# A nanobody against a Fusarium EGF-like domain-containing protein

The target was an EGF-like domain-containing protein from Fusarium, possibly a single domain of it: MQFLSITSFLALATLASAKLHSQAVCVTNRHYDPIGGTPWSPSYNWKVNYEILPGATNCACNYYRNRNTGNKQWDKCPDCRFDGLVCESKDWHIGGDEFTYYCEKKCGAQGAEAN

The starting nanobody, numbered sequentially rather than by an antibody scheme, was: EVQVVESGGGLVQPGGSLRLSCAASGFSLSSSYATVGWYRQAPGNQHERVAIIRGGGSTDYPDSVKGRFTISRDNAKNTGYLQMNSLKSEDTAVYYCAAWDLRYAGGPYWGQGTQVTVSS

Predicted complex (target, then binder):
Amino acid sequence: MQFLSITSFLALATLASAKLHSQAVCVTNRHYDPIGGTPWSPSYNWKVNYEILPGATNCACNYYRNRNTGNKQWDKCPDCRFDGLVCESKDWHIGGDEFTYYCEKKCGAQGAEAN
Amino acid sequence: EVQVVESGGGLVQPGGSLRLSCAASGFSLSSSYATVGWYRQAPGNQHERVAIIRGGGSTDYPDSVKGRFTISRDNAKNTGYLQMNSLKSEDTAVYYCAAWDLRYAGGPYWGQGTQVTVSS
């Protein structure tokens, strides 16, 4: 297995933040269940299931609202607000990798999901 | 299997009204996590948020349409609506419905768009 170079690491971090979201949640108990099939014709399709953690979501939303890592859309989220269920950014500031970081490393969740 | 289908676009004179529909299938809009949004794009412009309605019923509009457009939904019909009143030429665009529910991976689910043209 090859280690990423410093240049490759920076490029991967930038590319990983390309998709932006207007709503995100922190999750736990992520697992995959088969869809369809019978004992005679098993399914090879899977769905991901998880549990949403509103407490962790509020925690991560608060971290992201206070974030300032640069001048790109995902570097700040001045409109991030927890509404009781989700972290919402009406102007689509939420980066998936960035919200995942707060969920996992700051707020005790096992991951994130976003729209 | 999840689908979102817009309808109700057309040609209308300035000052007129249209009602757009966003019929969802394959998931329920009745959830407190379900969100319906309307977005629009005119030629040469970026997408613009037009309206959102959240599962608890709260709504949000940009200033450009506030007071003229109303988003609603009918959970029994699994359908969102955008009532557009006092239409102006600058409202001419393709209007897209999006819907999602963060309890389920996938989404947002986008329709194919419906054209709204406001012209004398």

Every structure here was computed, and every binding outcome was inferred from those predictions rather than measured.

## The CDR1 and CDR3 loops

The first mutant changed Y to R at position 33, in the binder's CDR1, and was predicted to impair binding severely. The tyrosine had rested against the target's I52, L85 and V86, and with arginine the nanobody could no longer be placed reliably. Those target side chains are all nonpolar, so they were probably poor company for a charge.

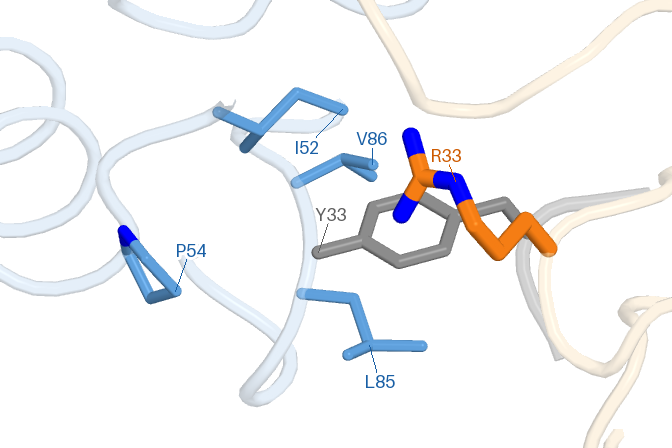
Y to R at position 33 is overlaid on the earlier pose near target I52, L85 and V86, with the old side chain gray, the new one orange and the target's residues blue. These views use one predicted model apiece and draw its polar contacts as dashes; the text counts only contacts that most of the models share.

Next came Y to W at position 33, together with P to R at position 108 in CDR3. This mutant was expected to be a much weaker binder than the start. Binder P108 had lain against target N115, and no dependable complex emerged to show where either new side chain went. Tryptophan may have been too bulky for the nonpolar patch, or CDR3 may have missed proline's rigidity.

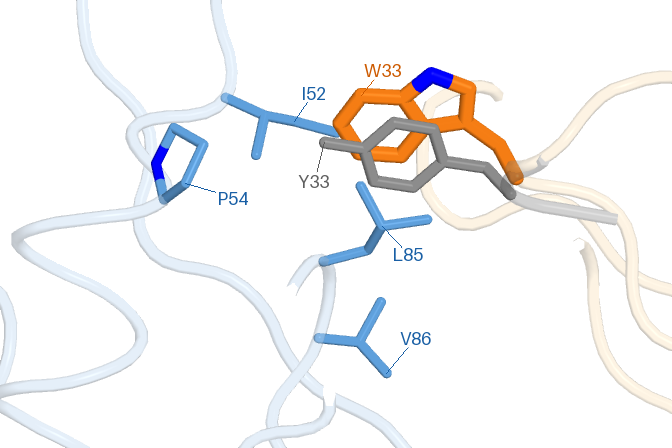
Y to W at position 33 is overlaid on the earlier pose beside target I52, P54, L85 and V86.

Within CDR3, L to K at position 102 and A to Y at position 105 came out far behind in the prediction. Binder L102 had nestled among target Q23, A24, V25, V86, A114 and N115, and both it and A105 had made backbone hydrogen bonds to target Y50. The mutant had no convincing binding mode. Burying a lysine is generally costly, and a tyrosine needs far more room than an alanine, so either could have been responsible.

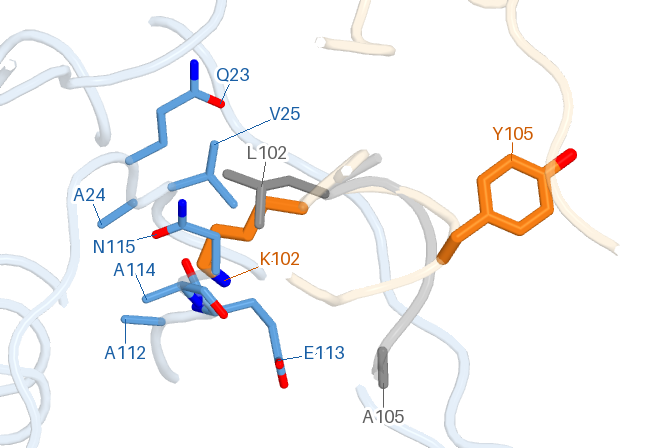
L to K at position 102 and A to Y at position 105 are overlaid on the earlier pose, with target Q23 to V25 and A112 to N115.

In the same loop, W to Y at position 100 was expected to hurt badly. The tryptophan had hydrogen-bonded to target Q23 while pressing against both Q23 and N115, and its replacement left the placement uncertain. Tyrosine is also aromatic and can also donate a hydrogen bond, but its ring is smaller and its donor sits elsewhere. The site apparently depended on tryptophan's particular geometry.

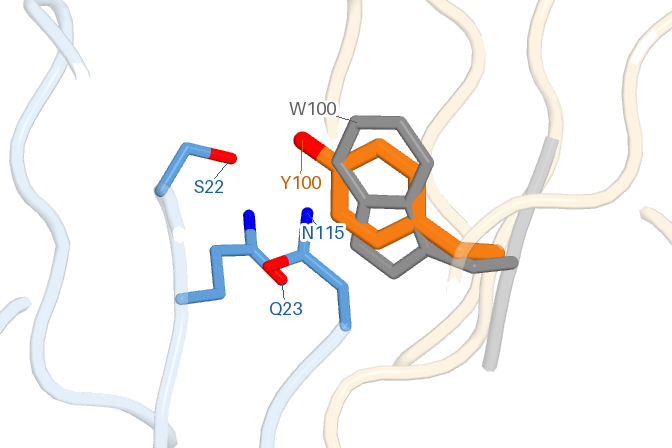
W to Y at position 100 is overlaid on the earlier pose near target S22, Q23 and N115.

Back in CDR1, S to M at position 32 was predicted to improve binding. Serine had only grazed target L85, whereas methionine settled against it, and the nanobody shifted on the target. A larger, nonpolar side chain plausibly suited this leucine neighbour, although the shift made it hard to credit any one contact. This mutant became the current lead, and M32 was carried forward.

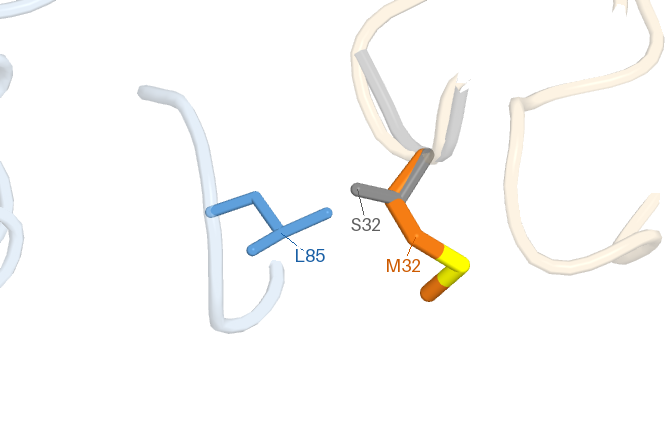
S to M at position 32 is shown beside target L85, with the old binder laid onto the new pose.

## Around the target's Y50, Q23 and N115

On that background, Y to D at position 104 and A to I at position 105, both in CDR3, fell far behind the current lead in the prediction. Binder Y104 had leaned on target K47, and both residues had made backbone hydrogen bonds to target Y50. You might imagine aspartate pairing with that lysine, but no reliable complex supported the idea. Losing the ring, or crowding the backbone with a branched isoleucine, may have unsettled the loop.

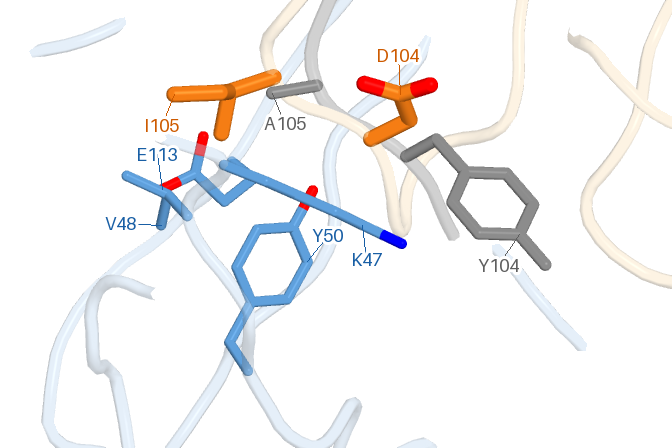
Y to D at position 104 and A to I at position 105 are shown with target K47, V48, Y50 and E113.

Combining T to Y at position 35 in CDR1 with D to W at position 60 in CDR2 was predicted to impair binding greatly. Binder T35 had hydrogen-bonded to target Q23, while D60 had lain against target K90 and formed a salt bridge with it. The mutant could not be docked with confidence. Small polar partners had given way to large rings at both sites, and the damage could have come from either.

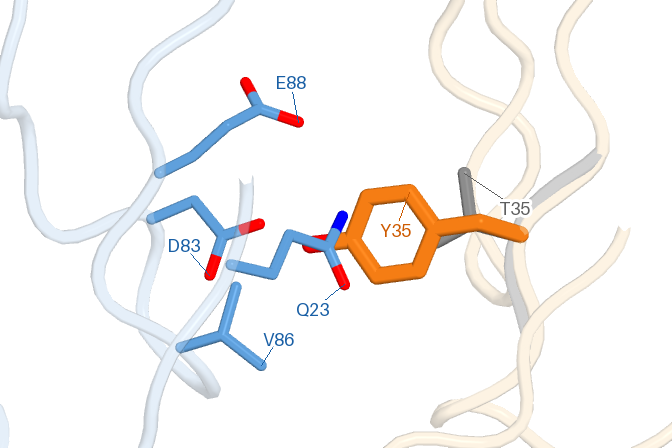
T to Y at position 35 is overlaid on the earlier pose with target Q23, D83, V86 and E88.

With G to M at position 107 in CDR3, the nanobody was expected to be a far weaker binder. Glycine had only brushed target K19 and N115, yet methionine left no trustworthy pose. Such faint contacts explained little. Perhaps there was no room for a side chain, or the loop needed a backbone shape that glycine adopts easily.

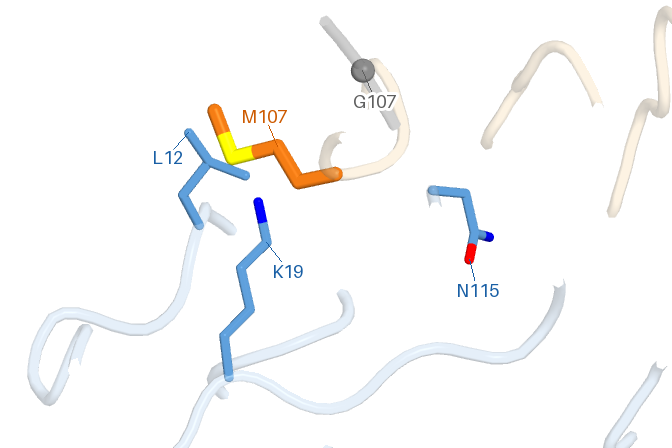
G to M at position 107 is overlaid on the earlier pose near target L12, K19 and N115.

Also in CDR3, R to Y at position 103 and Y to W at position 104 came out ahead in the prediction. Arginine had offered a backbone hydrogen bond to target Y50. The new Y103 lay across target Y50, E51 and I52 and hydrogen-bonded to the backbone of I52. W104 kept the contact with target K47 but lacked its predecessor's backbone bond to Y50, and binder L102 lost its contacts with target Q23 and A24.

The broader packing at position 103 may have outweighed those losses, though this mutant alone could not divide the credit. Both mutations joined M32 in the current lead.

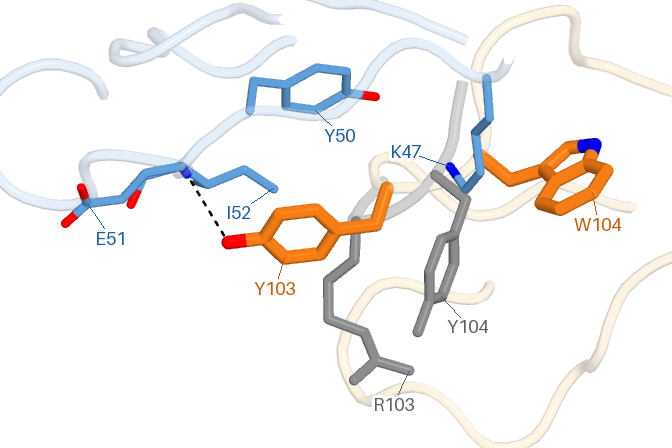
R to Y at position 103 and Y to W at position 104 are shown with target K47, Y50, E51 and I52.

From there, Y to G at position 103 was expected to hurt a great deal. Glycine barely reached target Y50 and I52, and the nanobody moved. Binder L102 regained its contact with target Q23, and binder A105 its backbone bond to target Y50. However, R49 in the binder's framework lost its salt bridge to target D91 and its hydrogen bond to the backbone of K90. Binder R54 also drew away from the like charge of K90, without rescuing the result. The ring therefore seemed to help position the whole nanobody.

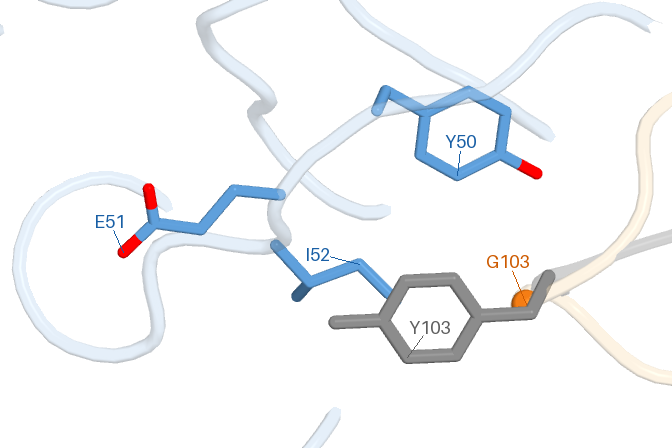
Y to G at position 103 is shown beside target Y50, E51 and I52.

## The target's K90 and the patch around L85

In CDR2, D to Q at position 60 was predicted to impair binding sharply. Aspartate had sat against target K90 in a salt bridge, and the glutamine mutant gave no credible complex. Glutamine can still make hydrogen bonds, but it is longer and neutral. Because this mutation came alone, it suggested that a short, negatively charged side chain mattered opposite that lysine.

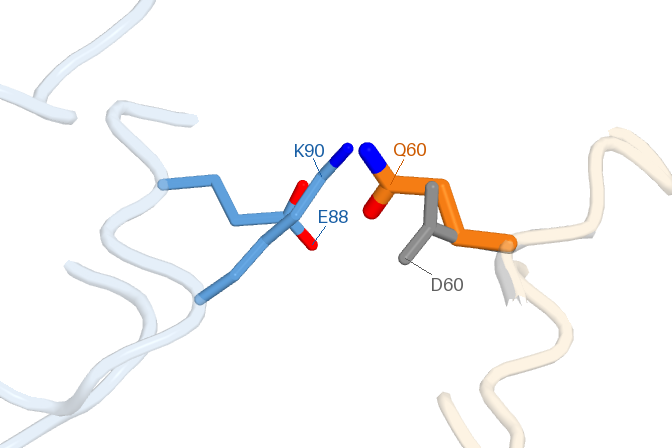
D to Q at position 60 is overlaid on the earlier pose near target E88 and K90.

Changing M to L at position 32 in CDR1 left predicted binding about the same. Leucine only skimmed target L85, where methionine had made fuller contact, and binder R49 lost its hydrogen bond to the backbone of target K90. Neither contact, then, appeared essential, and close packing on L85 was probably not the whole reason methionine had outdone serine. The current lead kept M32.

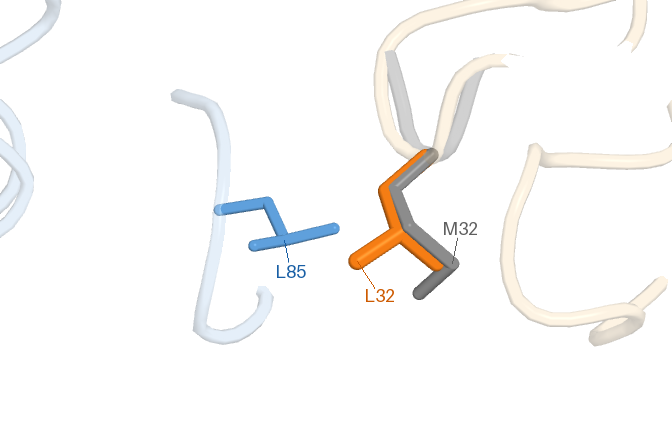
M to L at position 32 is shown next to target L85.

One residue along, Y to L at position 33 was expected to give a much weaker binder. Tyrosine had covered target I52, L85 and V86, while leucine yielded no reliable placement. Leucine is nonpolar, just like that patch, so matching its greasiness was evidently insufficient. The reach and flat shape of the tyrosine probably mattered as well.

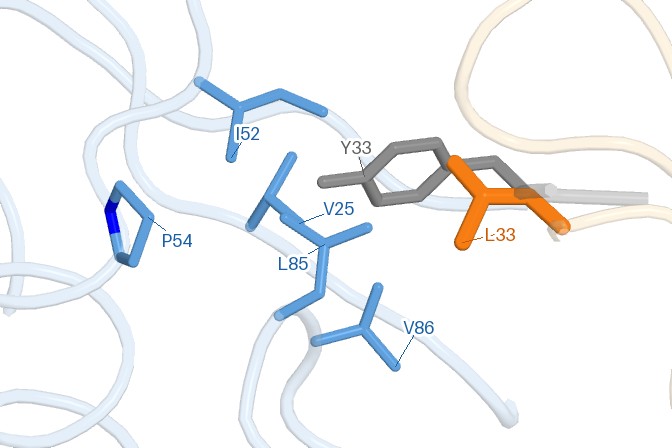
Y to L at position 33 is shown with target V25, I52, P54, L85 and V86.

## Aromatic and polar contacts across the loops

Reverting Y to R at position 103, with W104 still in place, put the mutant far behind in the prediction. Arginine made a backbone hydrogen bond to target Y50 and touched I52, but lacked tyrosine's packing against Y50 and E51 and its bond to the I52 backbone. Elsewhere, binder L102 regained target Q23, while binder R49 lost its bond to the backbone of target K90. This comparison isolated Y103 as important to the current lead, and left open whether W104 added anything.

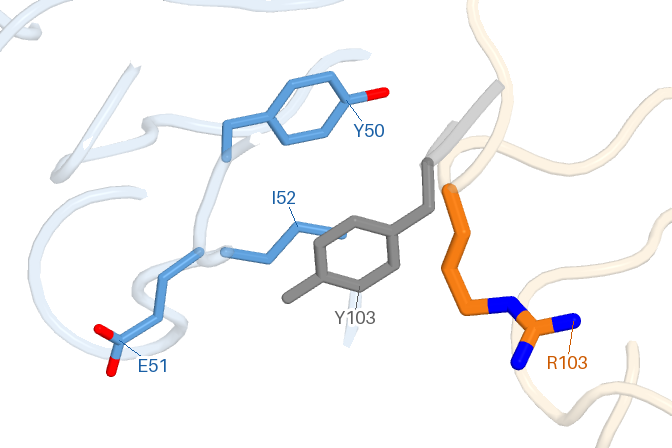
Y to R at position 103 is shown against target Y50, E51 and I52.

Together, T to P at position 35 in CDR1 and R to N at position 54 in CDR2 were expected to hurt severely. Binder T35 had hydrogen-bonded to target Q23, and R54 had formed a salt bridge with target E88 while sitting near the positive K90. No dependable pose remained. Asparagine would have removed that repulsion only by giving up the salt bridge, while proline lacks threonine's hydroxyl and can distort a backbone. Their effects could not be separated.

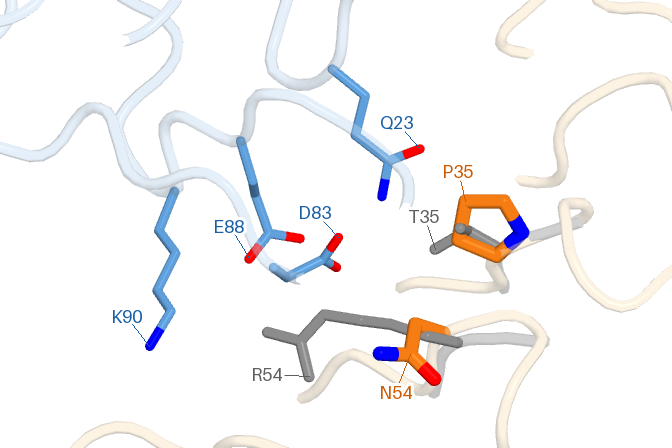
T to P at position 35 and R to N at position 54 are overlaid on the earlier pose with target Q23, D83, E88 and K90.

The CDR3 pair of W to Y at position 100 and A to Y at position 105 was predicted to impair binding heavily. Binder W100 had engaged target Q23 and N115, whereas A105 had only light contact with target V48, Y50 and E113. The mutant's placement was uncertain. Since the mutation at position 100 had been damaging by itself in the starting design, it may have sufficed here too.

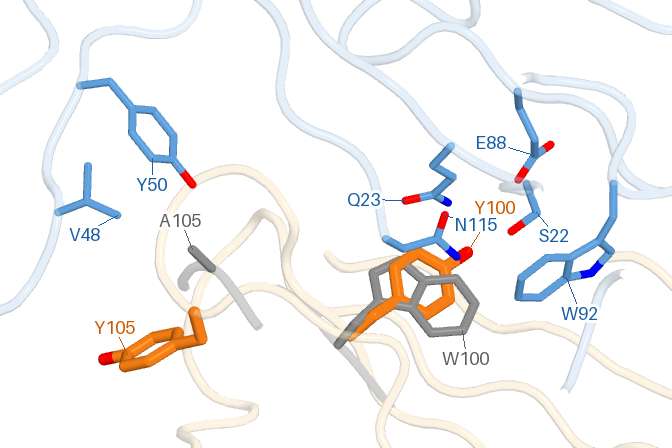
W to Y at position 100 and A to Y at position 105 are overlaid on the earlier pose, with target residues including Q23, V48, Y50 and N115.

A mutant carrying Y to R at position 33 in CDR1 and W to Y at position 104 in CDR3 was expected to be a far weaker binder. Binder Y33 had covered target I52, L85 and V86, and W104 had rested on target K47, but the new residues could not be placed with confidence. Arginine was the likelier cause, since it had been harmful alone, while tyrosine at position 104 had been tolerated in earlier leads.

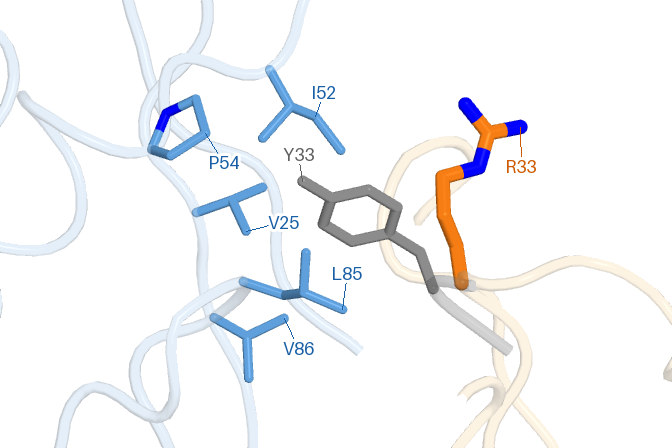
Y to R at position 33 is overlaid on the earlier pose among target V25, I52, P54, L85 and V86.

## The whole interface

The best design carried S to M at position 32, R to Y at position 103 and Y to W at position 104. It came out far ahead of the start in the prediction, with a confidently modelled interface.

Its sequence was: EVQVVESGGGLVQPGGSLRLSCAASGFSLSSMYATVGWYRQAPGNQHERVAIIRGGGSTDYPDSVKGRFTISRDNAKNTGYLQMNSLKSEDTAVYYCAAWDLYWAGGPYWGQGTQVTVSS

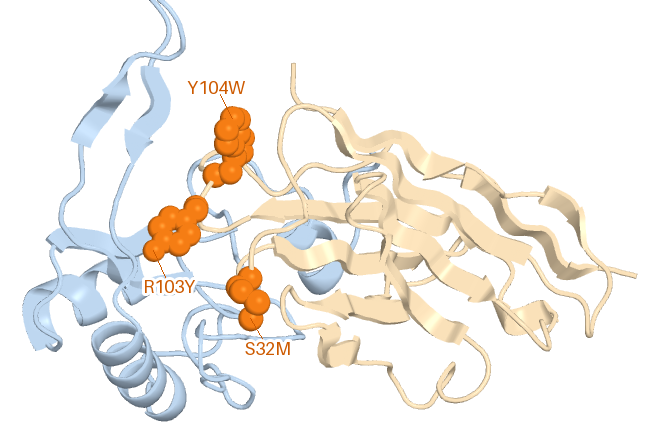
The final complex is shown with the target pale blue, the binder pale orange and the side chains that differ from the start as orange spheres.

So what did this target want from a binder? The predictions favored aromatic side chains of particular shapes: tyrosine at position 33 over target I52, L85 and V86, tryptophan at 100 against target Q23 and N115, and tyrosine at 103 along target Y50 to I52. They also favored aspartate at 60 opposite target K90, and a nonpolar residue at 32, where methionine and leucine did about equally well.

Other contacts were never tested singly, so the case for them was less direct. Binder L102 sat among target V25, V86, A114 and N115, an aromatic residue at 104 met target K47, and P108 touched target N115. Binder T35 hydrogen-bonded to target Q23, and binder R49 and R54 paired with target D91 and E88, respectively. From the framework, Y39 and W110 lay against target W92, and H47 against target F9.

The predictions argued against replacing the rings at 33, 100 or 103, neutralizing D60, or putting a long side chain in place of G107. Paired mutations also cast doubt on charge at 102 or 104, bulk at 35 or 105, and proline at 35. Overall, they favored keeping the existing nonpolar contacts and salt bridges while extending the binder's packing toward target L85 and the stretch from Y50 to I52.